# Reading a minibinder interface on 6-carboxy-5,6,7,8-tetrahydropterin synthase

This site on 6-carboxy-5,6,7,8-tetrahydropterin synthase from Segatella poses a problem of mixed chemistry. Acidic and basic side chains lie around a proline-bearing loop, and much of the surface is polar. A binder has to replace the water around these groups with suitable partners while placing its own charges among neighbors of both signs.

Target sequence: MYYIEKSLEVSASHHLNLSYESKCSNVHGHNWHIKVYCKSKTLNKDGMVEDFGAIKQRIHGVLDHADLNEVLPFNPTAENIARWITEQIPTCYKATVQESDNNIATYEED

Starting design, an 87-residue minibinder: QTAPQRLKQILDRLAREVARLRRIRGSRADLEALRQAIIDLREAYVEQIHASKANGDSAAAIERLYANVTHVKQLREQVRELLEALQ

The predicted pose of the binder on its target:
């Protein structure tokens, strides 16, 4: 099994739809730190699991300098964003989304 | 019929099976078999994306393959949720 990891930084705003009153319901911004974990038993003809540039294009190219509530069709919690990332990259099995120094969410396929 | 069309037919069939097993509260054995078929389909799509890029297929054709993989991954998550609901 071959494994790769790609780190990305994204500057984006969001707000959360919550069942309770919270400051997170107001639009606010983060510098998001994202890790994308991919694996494959085979390599493509260029010897790669996944092109690192393609990972950047498909994740950073969508999220960076965006309002996440406009570009994503769901409530953009760090958990939901982590799952969405794994859905965009064919070989991806795990993603981490850090919205702040202390707050990191992870989604990993079973 | 092309390889992408064959994979899409499998995808559509697996999507209908997920909906059916949700509706009838399918057994663990049926859900595990469906999960494995979805995993196998994702691997087949990875190979097809590699082949299509090597063949110089259009950007639009490759984007359709990527969109189909997104759907496959969503189906896998739906089956995982159904399996968890059986516990």
């Amino acid at each position: 099994m071959y494994y790769i990891e790609k780190s990305l930084e994204v500057s984006a705003s969001h707000h959360l739809n919550l069942s309770y009153e919270s400051k997170c319901s107001n639009v606010h911004g983060h510098n998001w730190h994202i890790k994308v974990y991919c694996k494959s038993k085979t390599l493509n003809k260029d010897g790669m699991v996944e092109d690192f540039g393609a990972i950047k294009q498909r994740i950073h190219g969508v999220l960076d300098h965006a309002d996440l509530n406009e570009v994503l069709p769901f409530n953009p919690t760090a958990e939901n964003i982590a799952r969405w990332i794994t859905e965009q990259i064919p070989t991806c099995y795990k993603a981490t989304v850090q919205e702040s120094d202390n707050n990191i969410a992870t989604y990993e396929e079973d | 019929q092309t390889a992408p069309q064959r994979l899409k037919q499998i995808l559509d069939r697996l999507a209908r099976e997920v909906a059916r097993l949700r509706r009838i509260r399918g057994s663990r054995a049926d859900l595990e078999a469906l999960r494995q078929a979805i995993i196998d389909l994702r691997e087949a799509y990875v190979e097809q994306i590699h082949a299509s890029k090597a063949n110089g297929d259009s950007a639009a054709a490759i984007e359709r393959l990527y969109a189909n993989v997104t759907h496959v991954k969503q189906l896998r998550e739906q089956v995982r949720e159904l399996l968890e609901a059986l516990q």

All structures and binding outcomes here are predictions, with no affinity measurements behind them. The binder meets the target through its second and third helices. Each candidate makes a change to the binder and is compared with the running best, initially the starting design.

## The edge of the interface and position 42

The first candidate is L82M, in helix 3, where leucine makes no lasting contact with the target. It scores about level with the start and is set aside. Methionine finds no partner either, and a salt bridge from binder Arg76 to target Asp110 drops out at no apparent cost.

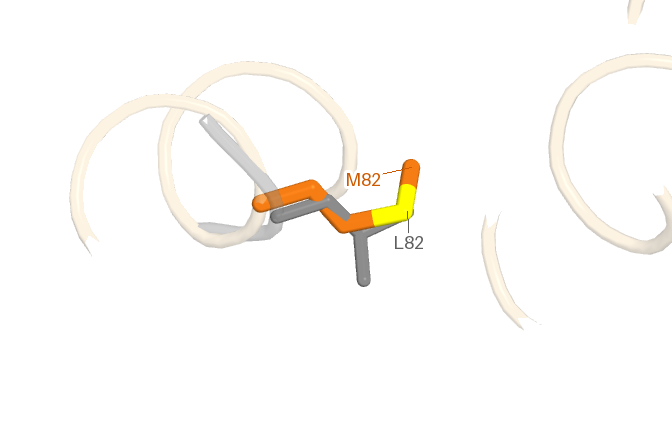
L82M, with no target residue near enough to draw; close-ups show the old side chain in gray, the new in orange and target residues in blue. Here and below, any dashes link polar atoms that lie close in one sampled model; the description keeps to bonds found in a majority of the models.

R42Q, in helix 2, replaces an arginine that forms a salt bridge with target Glu109. This candidate is expected to be a stronger binder and becomes the running best. Gln42 only grazes target Pro90 and Glu109, and some polar contacts from helix 3 disappear, so the contacts do not explain the gain. Possibly the arginine crowds binder Lys73 and Arg76, which also pair with Glu109.

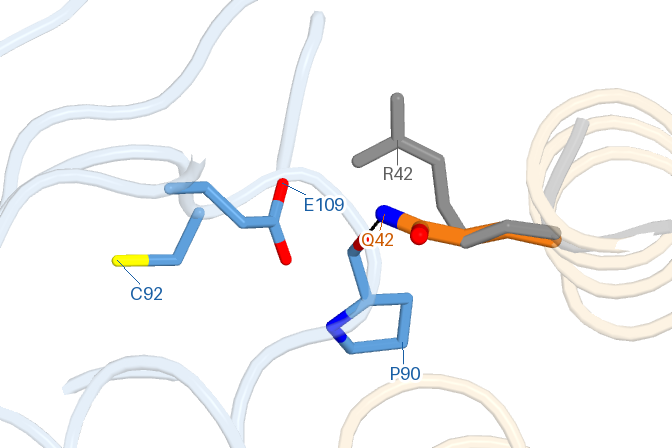
R42Q beside target Pro90, Cys92 and Glu109.

Q42G then removes that lightly touching side chain altogether. The calculation shows no real preference, and Gln42 stays. Glycine has no steady target contact, and binder Lys73 loses its hydrogen bond to the backbone of target Ile89. The earlier gain therefore seems to come from losing arginine more than from gaining glutamine.

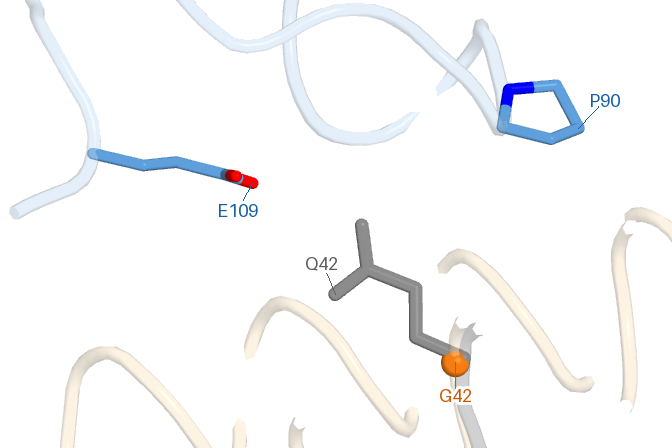
Q42G with target Pro90 and Glu109.

## The binding face of helix 3

Y66N replaces a tyrosine that rests against target Arg58 and Pro90. The candidate scores far below the running best. The model cannot place it on the target with confidence, so its contacts are unknown. Asparagine, short and neutral, may offer too little either to cover the proline or to engage the arginine.

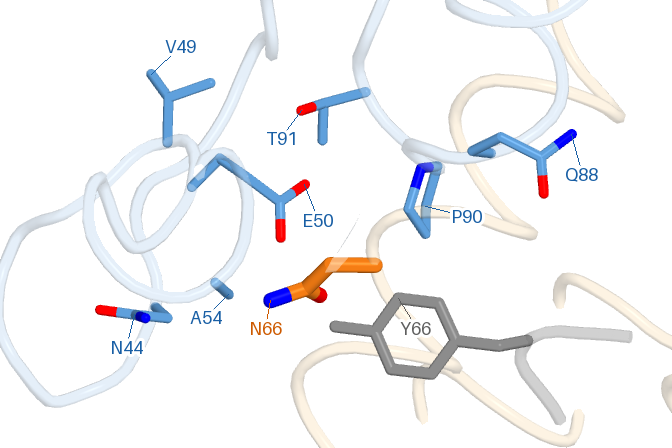
Y66N laid onto the earlier design's pose, with target residues including Glu50, Gln88, Pro90 and Thr91.

Binder Arg76 lies against target Glu109, forms a salt bridge with it and hydrogen-bonds to the backbone of Asp110. With R76K, the design is expected to be a weaker binder. Lysine keeps only the salt bridge, and binder Glu77 stops packing on target Tyr107. Arginine's broad guanidinium group can probably span both acidic residues in a way that lysine's amine cannot.

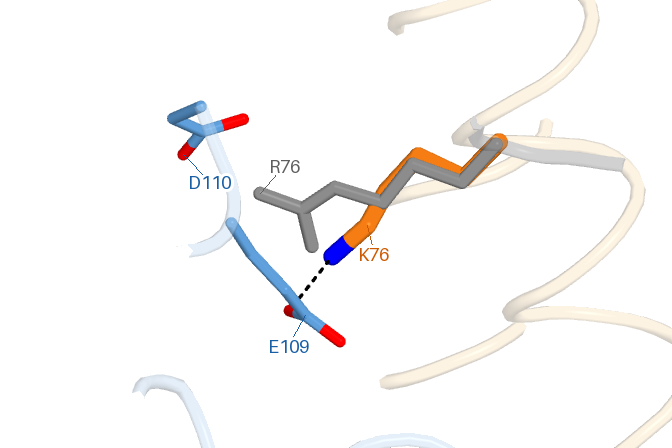
R76K next to target Glu109 and Asp110.

T70D changes a threonine that hydrogen-bonds to the backbone of target Glu87. It is strongly disfavored by the calculation, and no reliable bound arrangement emerges. A plausible cause is repulsion between the new carboxylate and Glu87, though the uncertain structure cannot confirm this.

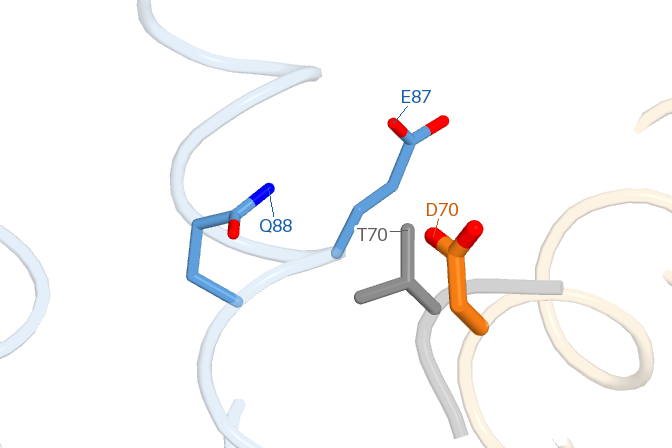
T70D with target Glu87 and Gln88.

R76E reverses the charge of the arginine that holds target Glu109 and Asp110. By the model, this candidate is much less likely to bind. Glu76 makes no steady contact, while binder Arg80 leaves Asp110 and hydrogen-bonds to target Tyr107. The target chain ends in these acidic residues, which likely repel another acid.

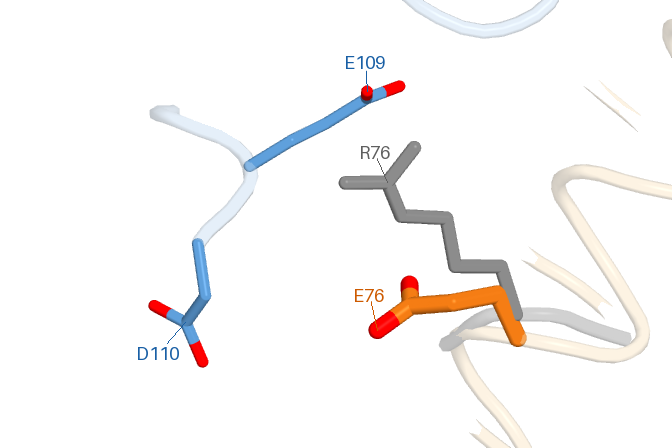
R76E near target Glu109 and Asp110.

## Helix 2 and the target's C-terminus

Binder Glu32, in helix 2, has no regular partner on the target. E32M scores about the same as the running best and is not kept. Methionine is equally out of contact, which is probably why trading a charge for a hydrophobic group matters so little.

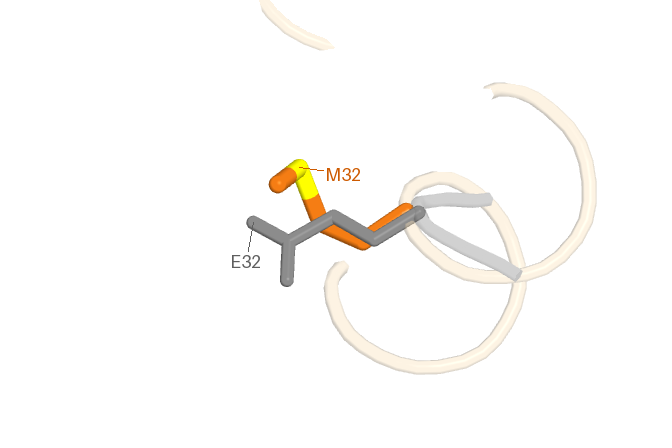
E32M, with no target residue close enough to be drawn.

R76Q puts a neutral, polar side chain in place of the arginine contacting target Glu109 and Asp110. The change is computed to be very unfavorable. Glutamine only brushes Glu109, and binder Arg35 loses its hydrogen bond to the Asp110 backbone. Together, the variants at 76 suggest that positive charge matters most, with arginine's shape adding something further.

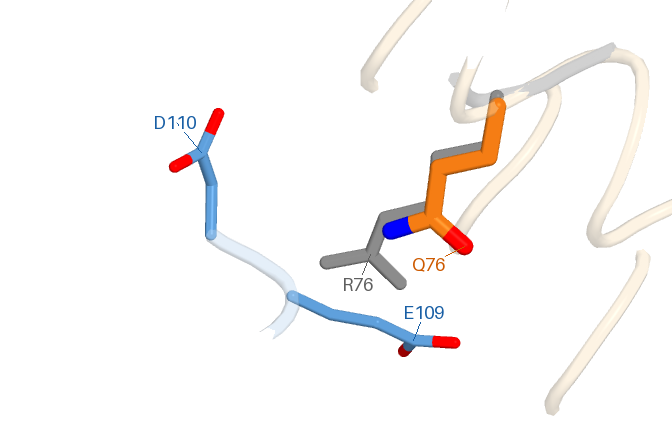
R76Q alongside target Glu109 and Asp110.

E47R replaces a helix 2 glutamate that hydrogen-bonds to target Thr42. The calculation is essentially indifferent, so Glu47 remains. Arginine makes no lasting contact, implying that the hydrogen bond is worth little, perhaps because water can satisfy both partners about as well.

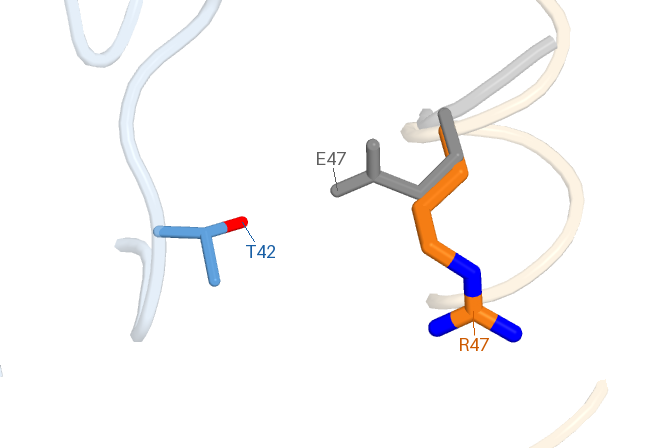
E47R near target Thr42.

K53Y alters a helix 2 lysine with no consistent target contact. It scores on a par with the running best and is not adopted. Tyrosine just reaches target Lys45. Binder Glu43 gains a salt bridge with target Lys41, and binder Tyr66 a hydrogen bond with target Glu50, but extra contacts in a model need not improve its outcome.

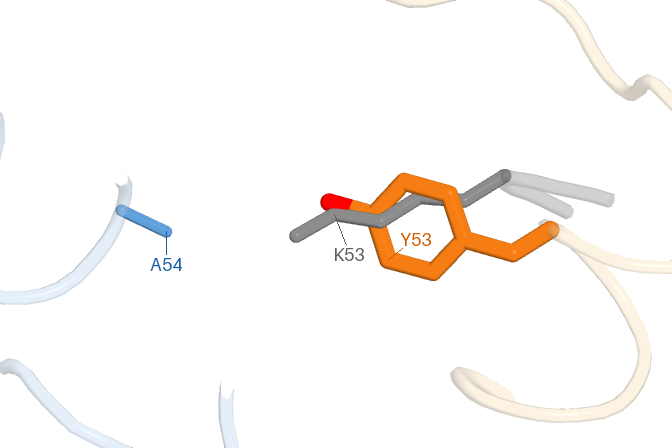
K53Y with target Ala54.

Binder Arg35 reaches from helix 2 to hydrogen-bond with the backbone of target Asp110. R35N makes the design less likely to bind, by the model. Asparagine has no steady contact, and it probably lacks both the length and the charge to engage the acidic chain end.

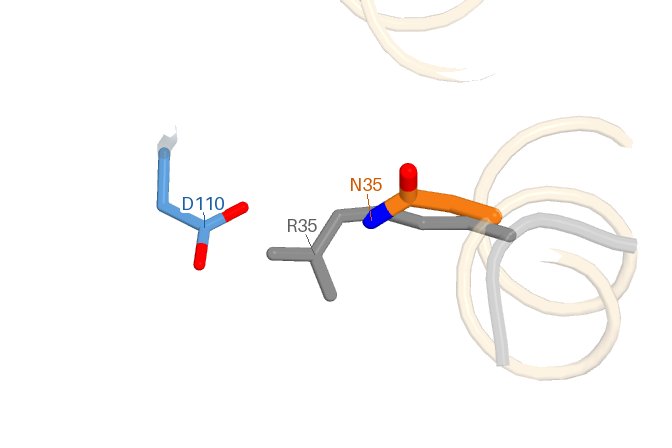
R35N near target Asp110.

## Around target Pro90 and Arg58

Binder Lys73, in helix 3, hydrogen-bonds to the backbone of target Thr86, Ile89 and Cys92, packs against Thr86, Glu87 and Pro90, and pairs with Glu109. The K73R candidate scores below the running best.

Arginine keeps those hydrogen bonds and the salt bridge, and also bonds to the Pro90 backbone, but packs only on Glu87. Binder Glu43 gains contact with target Lys41, while binder Thr70 loses its bond to Glu87 and binder Glu77 lets go of target Tyr107. Lysine's compact amine likely fits this cluster of carbonyls without displacing its neighbors.

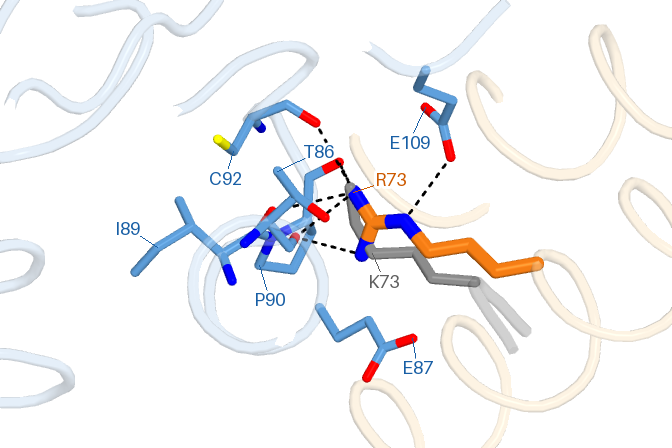
K73R among target Thr86, Glu87, Ile89, Pro90, Cys92 and Glu109.

E63L replaces the helix 3 glutamate that forms a salt bridge with target Arg58. The change is disfavored by the calculation. Leucine makes only glancing contact with Arg58 and cannot balance its charge, the likely reason for the loss.

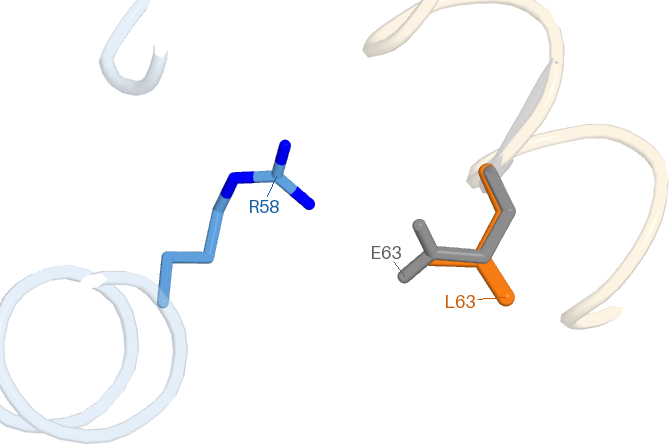
E63L beside target Arg58.

Y66E swaps the ring lying on target Arg58 and Pro90 for an acid. It is computed to be roughly neutral, and Tyr66 is retained. Glu66 still packs on Pro90 and takes over the Arg58 salt bridge from binder Glu63. Binder Glu43 also pairs with target Lys41, and binder Lys73 bonds to the Pro90 backbone. Unlike asparagine, glutamate seems to have the reach and charge to stand in for the ring.

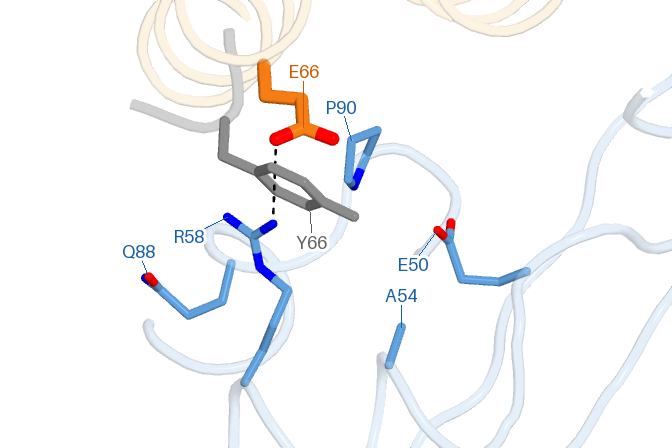
Y66E with target residues including Glu50, Arg58 and Pro90.

## The periphery and core of helix 3

L82M comes up again, now with Gln42 present, and the leucine is still out of contact. The candidate scores about even with the running best, which stands. Methionine also stays clear of the target, consistent with a position outside the interface.

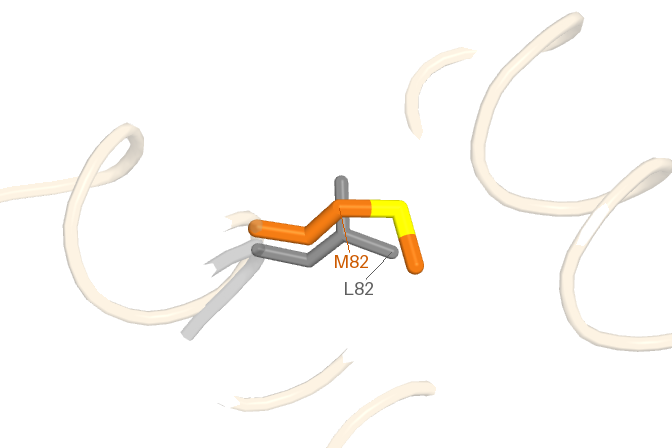
L82M in the Gln42 design, with no target residue close enough to show.

V69A trims a binder valine that packs on target Pro90. The design is about as likely to bind as before, by the model, and Val69 stays. Alanine still touches the proline, so a small nonpolar group appears sufficient.

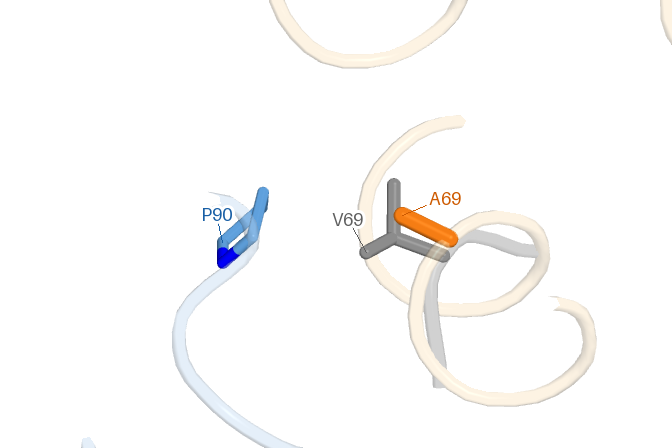
V69A against target Pro90.

T70R replaces the threonine bonded to the backbone of target Glu87. It is favored by the calculation and becomes the running best. Arg70 packs along Glu87, and binder Lys73 gains a hydrogen bond to the Pro90 backbone. Given the result with aspartate, attraction to Glu87 may contribute, although no salt bridge appears. The benefit seems to outweigh having the like charge of target Arg58 close by.

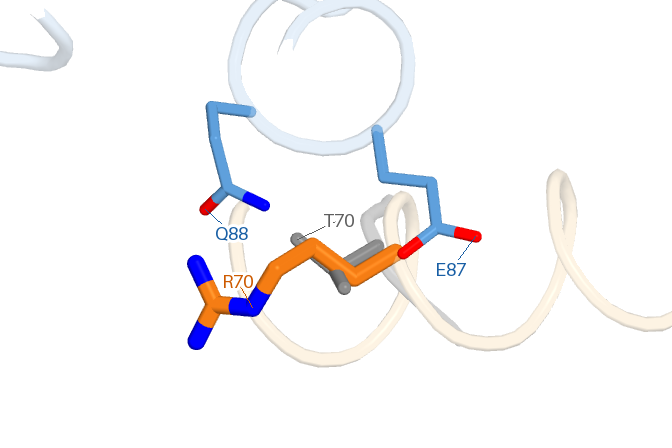
T70R with target Glu87 and Gln88.

## The target loop around Thr42

Binder His50, in helix 2, rests against target Asn44. With H50K, the design is expected to be a stronger binder, and the change is carried forward. Lysine keeps that packing and hydrogen-bonds to target Ser40 and Thr42, including the Thr42 backbone. Binder Glu77 also forms a salt bridge with target Arg83. The flexible lysine probably delivers its amine to oxygens that the shorter histidine cannot reach.

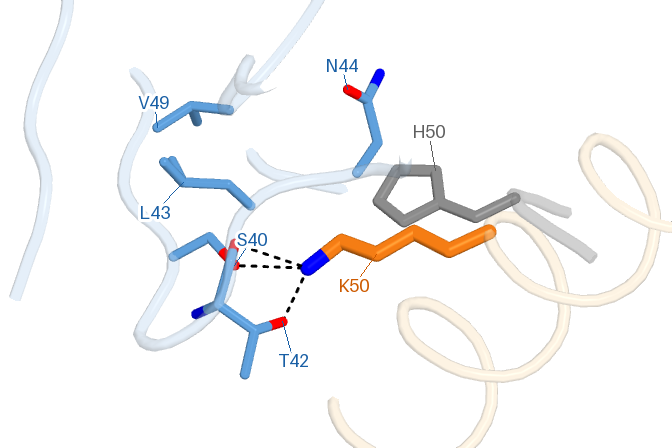
H50K among target Ser40, Thr42, Leu43, Asn44 and Val49.

## What this target wants from a binder

The best design overall carries R42Q/H50K/T70R. It scores far above the start, and its interface is predicted with confidence.

Final sequence: QTAPQRLKQILDRLAREVARLRRIRGSRADLEALRQAIIDLQEAYVEQIKASKANGDSAAAIERLYANVRHVKQLREQVRELLEALQ

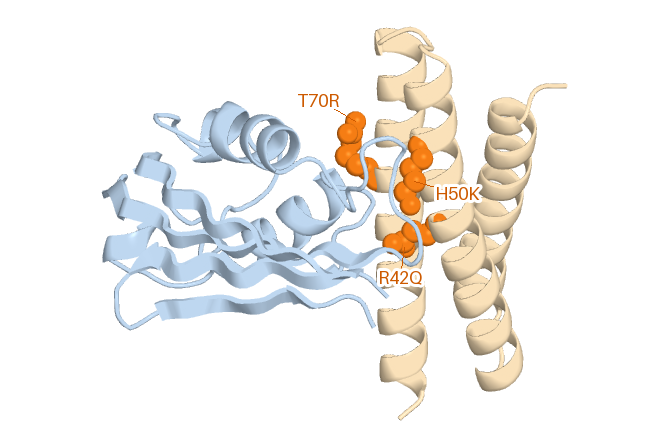
The whole final complex, with the target in pale blue, the binder in pale orange and side chains that differ from the start as orange spheres.

The predictions favor positive side chains matched to the shape of their sites. On the binder, that means lysine at 73 for the backbone carbonyls around target Pro90, and lysine at 50 for target Ser40 and Thr42. Arginine is preferred at 76 and 35, facing the acidic C-terminus, and at 70, along target Glu87.

Near target Arg58, they favor glutamate at binder position 63 and either tyrosine or glutamate at 66, which also covers Pro90. Binder Val46, Ile49 and Val69 pack on that proline too, although only 69 is varied, and alanine serves there. Binder positions 32, 47, 53 and 82 tolerate the changes tried.

The calculations argue against acids at binder positions 70 and 76, asparagine at 35 or 66, leucine at 63, and glutamine at 76. They also disfavor exchanging lysine and arginine at 73 or 76, even though charge is conserved. At 42, they prefer a neutral residue to arginine, despite the salt bridge that arginine can make.